The target is a tRNA-dihydrouridine synthase from an uncultured Campylobacter species, or possibly one domain of it. The site is a largely helical surface, approached here by a 118-residue nanobody.

Target sequence: EIKTGERASDALKREVVLYHFSQMLSHYGSHGVAIFRKHLHEYSKGRENAASFREQINHVTTESEMTRLIEKFFS

Starting nanobody: EVQLVESGGGLVQPGGSLRLSCAASGYTPSDYANGWYRQAPGKGREFVAAIFYNGRANYADSVKGRFTISRDNSKNTVYLQMNSLRAEDTAVYYCAAVNTLNIDDFYWGQGTQVTVSS

The predicted pose of the binder on its target:
Amino acid sequence: EIKTGERASDALKREVVLYHFSQMLSHYGSHGVAIFRKHLHEYSKGRENAASFREQINHVTTESEMTRLIEKFFS
Amino acid sequence: EVQLVESGGGLVQPGGSLRLSCAASGYTPSDYANGWYRQAPGKGREFVAAIFYNGRANYADSVKGRFTISRDNSKNTVYLQMNSLRAEDTAVYYCAAVNTLNIDDFYWGQGTQVTVSS
Repeated sequence: EIKTGERASDALKREVVLYHFSQMLSHYGSHGVAIFRKHLHEYSKGRENAASFREQINHVTTESEMTRLIEKFFS
Repeated sequence: EVQLVESGGGLVQPGGSLRLSCAASGYTPSDYANGWYRQAPGKGREFVAAIFYNGRANYADSVKGRFTISRDNSKNTVYLQMNSLRAEDTAVYYCAAVNTLNIDDFYWGQGTQVTVSS
């Protein structure tokens, strides 16, 4: 019940992260993917599996793969 | 202190409409995004819609075209206009707010019941 409520909050948090990513892509084009990595490091602080997530995104160069990782991590 | 107070829930027939309100206080509106969630009996809490300070909105697929989220920044109030209501829309609806500068700074309202029944 409490855990369900905490997981439910991740959906709105994910929308915030994805909105921010879309703005970075709009401004920087494909370069926005790499630039957004540092923002994702900040969003991931203190969350379970954050180190694995940070390692994964350091290798990502495409919008679609970054979106998939964001959706999985903030699910 | 942050407060979110929902109102506008009630009983409505299928095909009907309701407008939910969420009066928000205790935060700078431009730093926060707002959302609506719902929880049906026996199910988990489900994302419905989000709105950002600049007015951009996102919706769950199940409500697109029927629900509209909006905000009045002068009143710091968020609305959910629900049209073409169906039995599966029956749930407790929760307002939520998240600090876009710190997503762990997250708040829930207490909820308002919406019941769609013939």

All structures and outcomes below are predictions from modelling, with no experiment behind them. Numbering runs sequentially along each chain rather than following an antibody scheme.

In the starting model, the nanobody's framework residues Tyr37, Phe47 and Trp108 covered target Ala8, Ser9, Ala11 and Leu12. CDR2 lay over target Glu15, Val16 and Tyr19, while CDR3 reached target Ser9, Leu12, Lys13, Val16 and Tyr43. Each candidate carried mutations in the nanobody and was compared with the incumbent, the best design up to that point.

## Candidate 1: A50L/N58A

A50L/N58A, both in CDR2, was expected to reduce affinity. Ala50 had grazed target Leu12 and Glu15, and Asn58 had hydrogen-bonded to that glutamate. The variant could not be placed reliably, so crowding by leucine and loss of the bond are only possible causes.

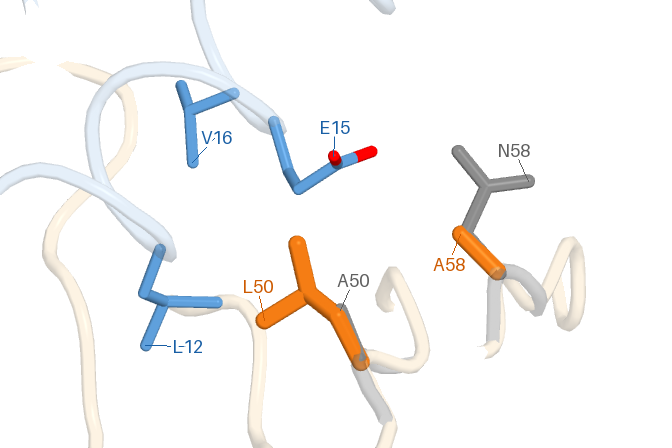
A50L/N58A overlaid on the earlier pose near target Leu12, Glu15 and Val16, with old side chains gray, new ones orange and target residues blue. Dashes in these pictures mark polar contacts in a single prediction; only those that persist from model to model count as bonds in the text.

## Candidate 2: N58K

N58K left predicted affinity essentially unchanged. Lysine still rested against target Glu15, but gave up the hydrogen bond without forming a salt bridge. That bond therefore seemed dispensable. The starting design remained the incumbent.

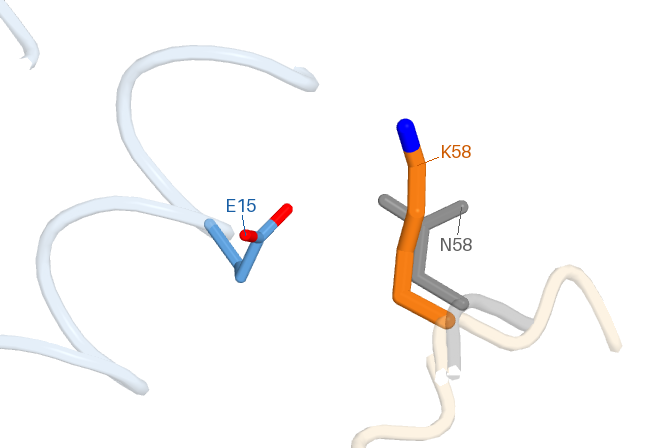
N58K beside target Glu15.

## Candidate 3: N54D/L101R

N54D/L101R was predicted to bind more tightly and became the incumbent. In CDR2, Asp54 kept asparagine's hydrogen bond and packing with target Tyr19, and framework Phe47 gained contact with target Leu12. CDR3 position 101 made no lasting contact before or after. A carboxylate may accept the tyrosine's hydrogen bond more strongly, but neither mutation was tried alone.

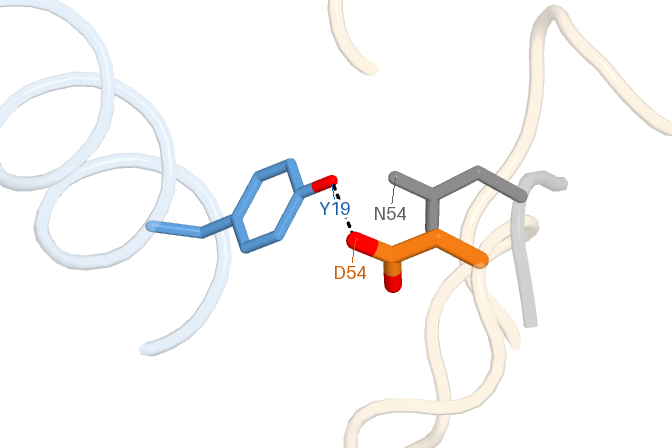
N54D beside target Tyr19.

## Candidate 4: F106Y

F106Y brought a large predicted loss. Phe106, in CDR3, had nestled against target Ser9, Leu12 and Lys13; with tyrosine, no dependable binding mode emerged. The only addition was a hydroxyl, which suggests a snug site with no room or partner for a polar tip.

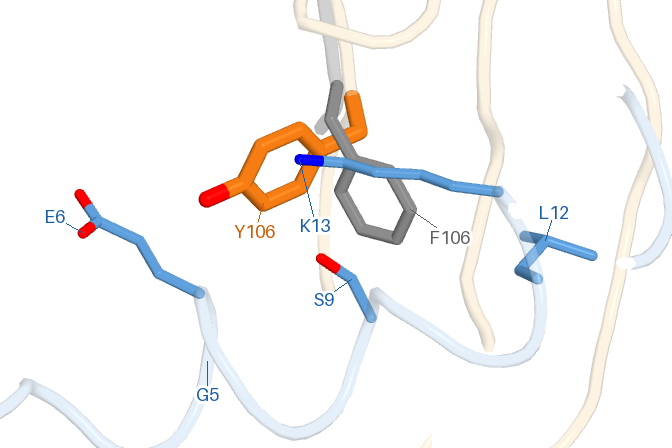
F106Y among target Gly5, Glu6, Ser9, Leu12 and Lys13.

## Candidate 5: F52Y/A96L

F52Y/A96L was computed to be strongly unfavorable. Phe52 in CDR2 had spanned target Glu15, Val16 and Tyr19, while Ala96 in CDR3 had brushed target Leu12. The variant's placement was uncertain, and either enlargement could have disturbed the fit.

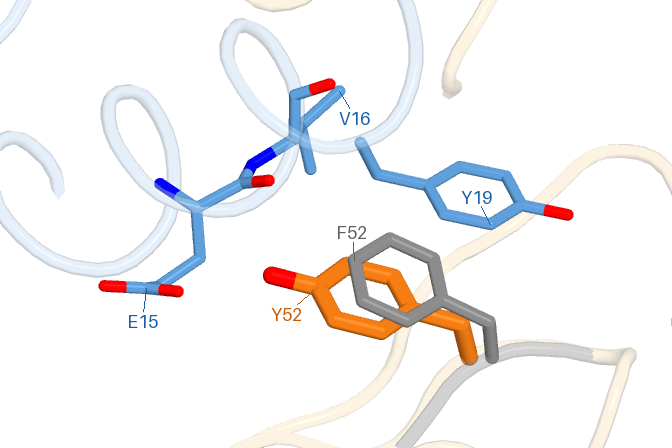
F52Y near target Glu15, Val16 and Tyr19.

## Candidate 6: R56K/I103P/D104L

R56K/I103P/D104L was expected to reduce affinity sharply. Arg56 in CDR2 had leaned on target Tyr19. In CDR3, Ile103 had contacted target Lys13, Val16 and Tyr43, and Asp104 had formed a salt bridge with that lysine. No reliable complex resulted; proline may have distorted the loop, though its effect was not isolated.

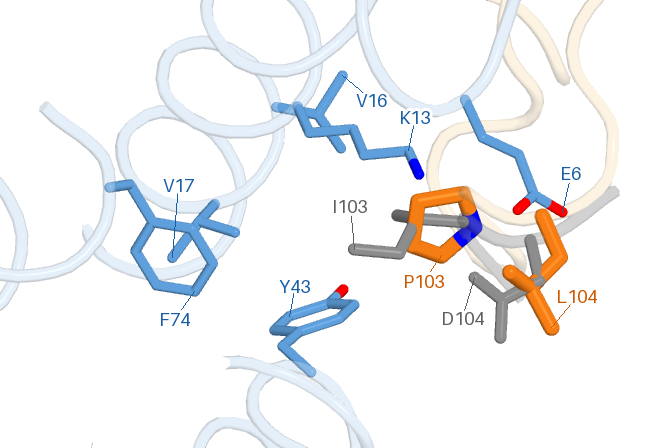
I103P and D104L near target Lys13, Val16, Tyr43 and Phe74.

## Candidate 7: N34D/T100I/F106V

N34D/T100I/F106V was predicted to bind much more weakly. CDR1 position 34 still only skimmed target Leu12, and Ile100 in CDR3 preserved threonine's contact with target Val16 and backbone hydrogen bond to target Tyr43. Val106, however, reached only target Ser9, and the binder's Phe47 also lost target Leu12. Thinner hydrophobic cover is a plausible cause, as is the new charge near that leucine.

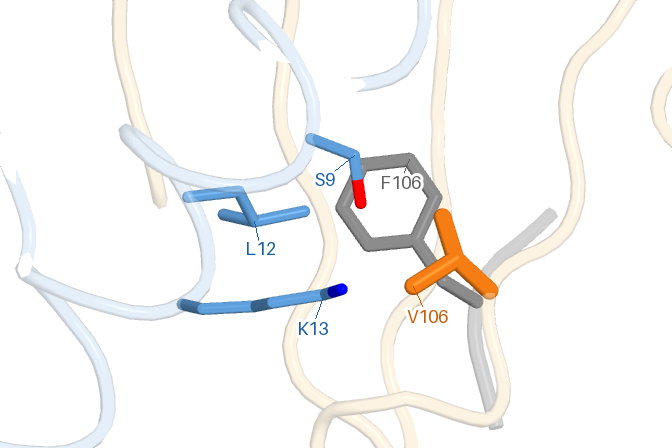
F106V near target Ser9, Leu12 and Lys13.

## Candidate 8: R56G/N58K/D104L

R56G/N58K/D104L gave a predicted gain and replaced the incumbent. Gly56 and Lys58 kept only glancing contact with target Tyr19 and Glu15, respectively. Leu104 traded the salt bridge to target Lys13 for a faint touch on target Lys45. The binder's Ala50 and Ile103 also slipped from target Glu15 and Val16. These losses do not explain the gain, but they show that the salt bridge was expendable here.

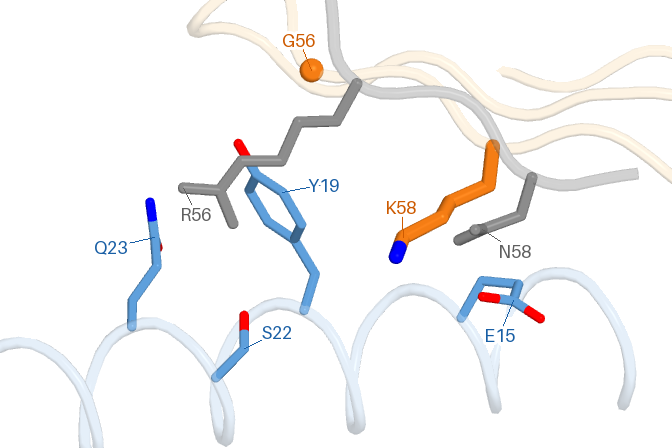
R56G and N58K near target Glu15, Tyr19, Ser22 and Gln23.

## Candidate 9: A50T/V98F/F106K

For A50T/V98F/F106K, the predicted loss was severe. All the original residues had bordered target Leu12: Ala50 lightly, Val98 and Phe106 of CDR3 more closely. The model found no settled arrangement, perhaps because extra bulk and a charge suited this nonpolar patch poorly.

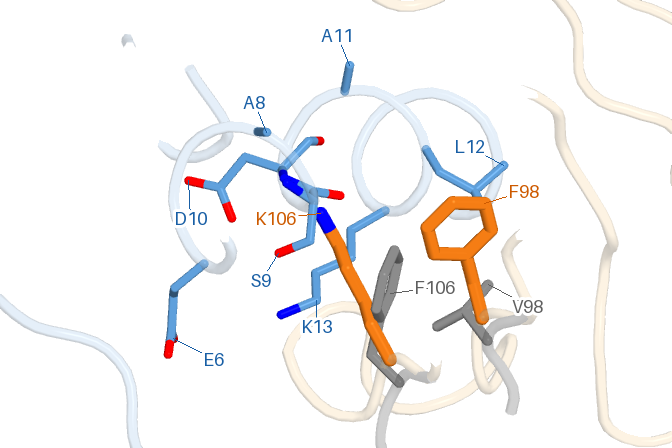
V98F and F106K overlaid on the earlier pose near target Ser9, Leu12 and Lys13.

## Candidate 10: D54Y/K58R/F106I

D54Y/K58R/F106I was computed to be highly unfavorable. Arg58 gained a salt bridge with target Glu15, but Tyr54 lost the hydrogen bonds that aspartate by now made to target Tyr19 and Gln23. Ile106 retained only target Lys13, and contacts shifted elsewhere, with the binder's Phe47 leaving target Leu12. The new ion pair apparently could not offset the losses.

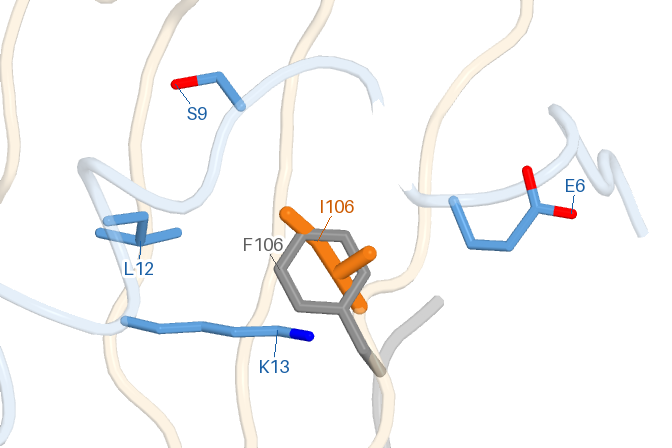
F106I near target Glu6, Ser9, Leu12 and Lys13.

## Candidate 11: A33V/G35S/F106Q

A33V/G35S/F106Q was expected to lower affinity greatly. Ala33 and Gly35 in CDR1 had both sat just within reach of target Leu12. The variant had no trustworthy pose, but enlarging them while replacing the binder's Phe106 with a polar amide plausibly spoiled the fit around that leucine.

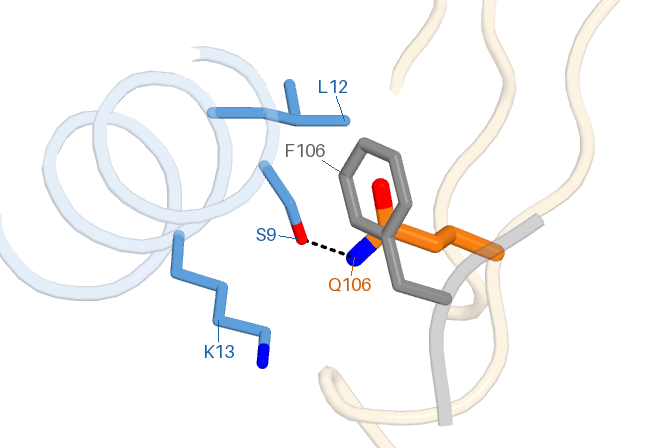
F106Q near target Ser9, Leu12 and Lys13.

## Candidate 12: D54N/L104D/F106V

D54N/L104D/F106V produced a steep predicted loss. The first two mutations restored starting residues, where Asp54 had bonded to target Tyr19 and Gln23 and Leu104 had grazed target Lys45. The complex became uncertain. Because the restored residues had been compatible with a defined pose earlier, suspicion falls mainly on Val106.

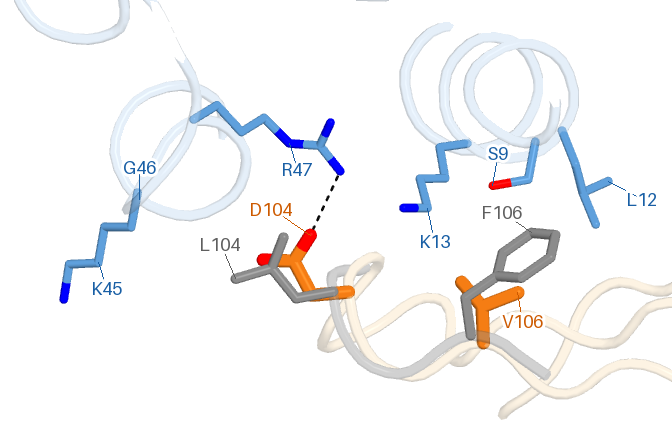
L104D and F106V near target Ser9, Leu12, Lys13 and Lys45.

## Candidate 13: A33M/A50Y/F52W

A33M/A50Y/F52W was predicted to bind far more weakly. Both alanines had lightly contacted target Leu12, and Phe52 had already covered target Glu15, Val16 and Tyr19. No convincing complex formed in the model; the larger side chains may have held the target helix away.

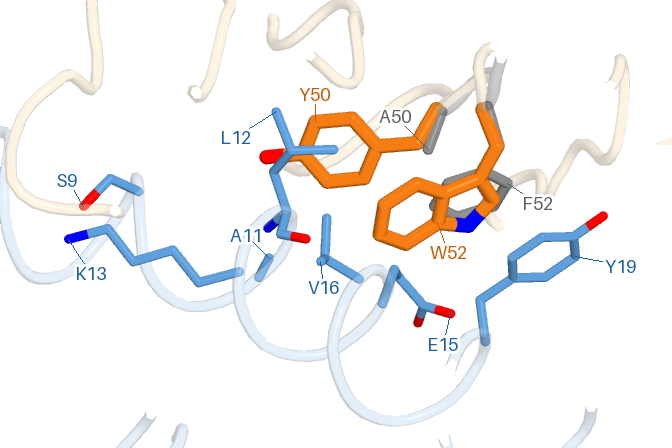
A50Y and F52W overlaid on the earlier pose near target Leu12, Glu15, Val16 and Tyr19.

## Candidate 14: I103V

I103V was expected to reduce affinity substantially. Isoleucine had contacted target Lys13, Tyr43 and Phe74, whereas valine, one carbon smaller, no longer reached the phenylalanine. This single mutation suggests that filling the hydrophobic recess mattered.

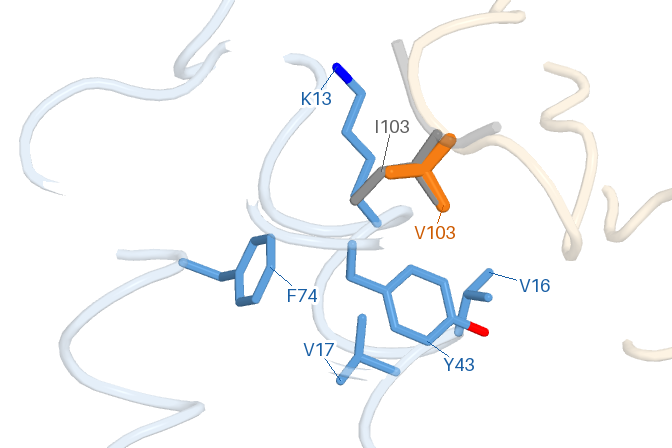
I103V among target Lys13, Val16, Val17, Tyr43 and Phe74.

## Candidate 15: F52N/G56R/V98G

F52N/G56R/V98G was computed to be very unfavorable. It restored the original arginine near target Tyr19, but removed the Phe52 ring from target Glu15, Val16 and Tyr19 and the Val98 side chain from target Leu12. With no reliable pose to inspect, lost hydrophobic packing is the likeliest explanation.

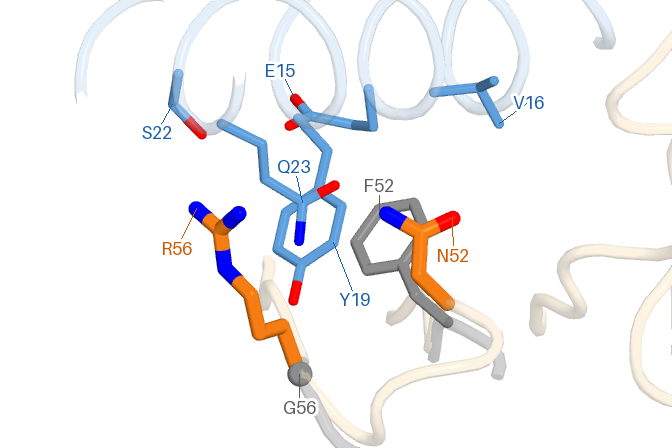
F52N and G56R overlaid on the earlier pose near target Glu15, Val16 and Tyr19.

## Candidate 16: A33V/F52Y

A33V/F52Y led to a large predicted loss. Ala33 and Phe52 had both neighbored target Val16, and the variant could not be positioned with confidence. Each mutation had appeared in an earlier unfavorable combination, so their shares remain unresolved.

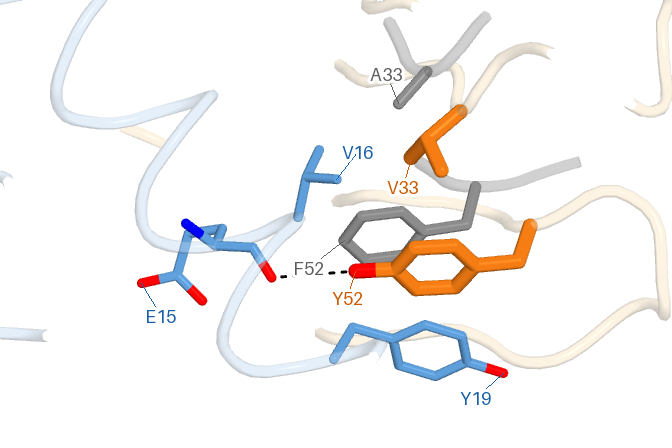
A33V and F52Y near target Glu15, Val16 and Tyr19.

## Candidate 17: I103L

I103L was expected to enhance affinity and became the incumbent. Leucine kept the contacts with target Lys13, Tyr43 and Phe74, recovered target Val16, and added a backbone hydrogen bond with that lysine. It matches isoleucine in size but branches farther from the backbone, so shape probably made the difference.

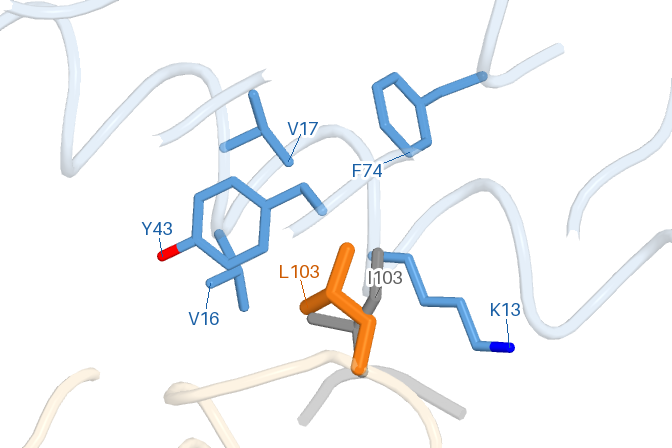
I103L among target Lys13, Val16, Val17, Tyr43 and Phe74.

## Candidate 18: G35N/F52R

G35N/F52R was predicted to weaken binding greatly. Gly35 had lain near target Leu12, and Phe52 against target Glu15, Val16 and Tyr19. Although arginine could in principle pair with the glutamate, no stable placement was found. Polar groups may have been poor substitutes on this largely hydrophobic stretch.

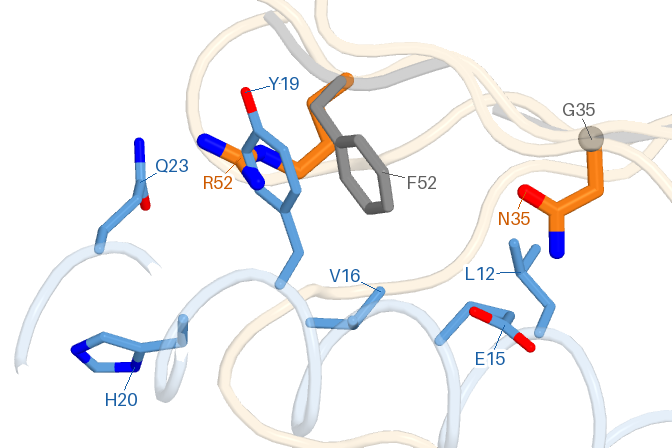
G35N and F52R overlaid on the earlier pose near target Leu12, Glu15, Val16 and Tyr19.

## Candidate 19: A33L/G56M/T100R

A33L/G56M/T100R was computed to be strongly unfavorable. Leu33 gained packing with target Leu12 and Val16, Met56 and Tyr53 with target Tyr19, and Lys58 formed a salt bridge to target Glu15. Arg100, however, lost the backbone hydrogen bond to target Tyr43 and drew back from target Val16. The binder's Phe47 left target Leu12 and Glu15, and its Phe52 left target Val16. The added contacts seem to have come at the expense of more valuable ones.

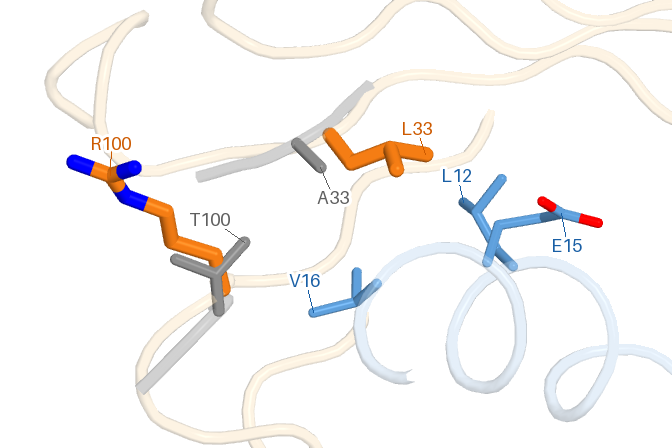
A33L and T100R near target Leu12, Glu15 and Val16.

## The resulting design

Candidate 17 was the best overall, carrying N54D/R56G/N58K/L101R/I103L/D104L. It was predicted to bind far more tightly than the starting nanobody, with a confidently modelled interface.

Final nanobody: EVQLVESGGGLVQPGGSLRLSCAASGYTPSDYANGWYRQAPGKGREFVAAIFYDGGAKYADSVKGRFTISRDNSKNTVYLQMNSLRAEDTAVYYCAAVNTRNLLDFYWGQGTQVTVSS

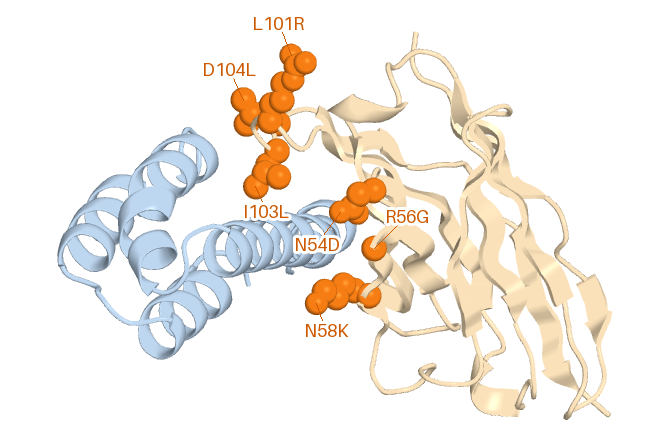
The final complex, with the target pale blue, the nanobody pale orange and side chains that differ from the start as orange spheres.

## What this target wants

The predictions favor close hydrophobic cover around target Leu12, supplied by the binder's Tyr37, Phe47, Val98 and Phe106, with Trp108 over neighboring target Ala8 and Ser9. Tyr37 also hydrogen-bonds to the target backbone. Phenylalanine was preferred at binder position 106, where even tyrosine was unfavorable. Every candidate replacing Phe52 also fared poorly, although none changed it alone.

At binder position 103, the models favor an aliphatic side chain that reaches target Val16, Tyr43 and Phe74: leucine surpassed isoleucine, and valine fell short. Polar support comes from Asp54, bonded to target Tyr19 and Gln23, and from the backbone of Thr100, bonded to target Tyr43.

The predictions argue against adding bulk at binder positions 33, 35, 50 and 96, though that evidence comes only from combinations. They also discourage sacrificing central packing for salt bridges: the one to target Lys13 was dispensable, and those to target Glu15 did not rescue the candidates that formed them.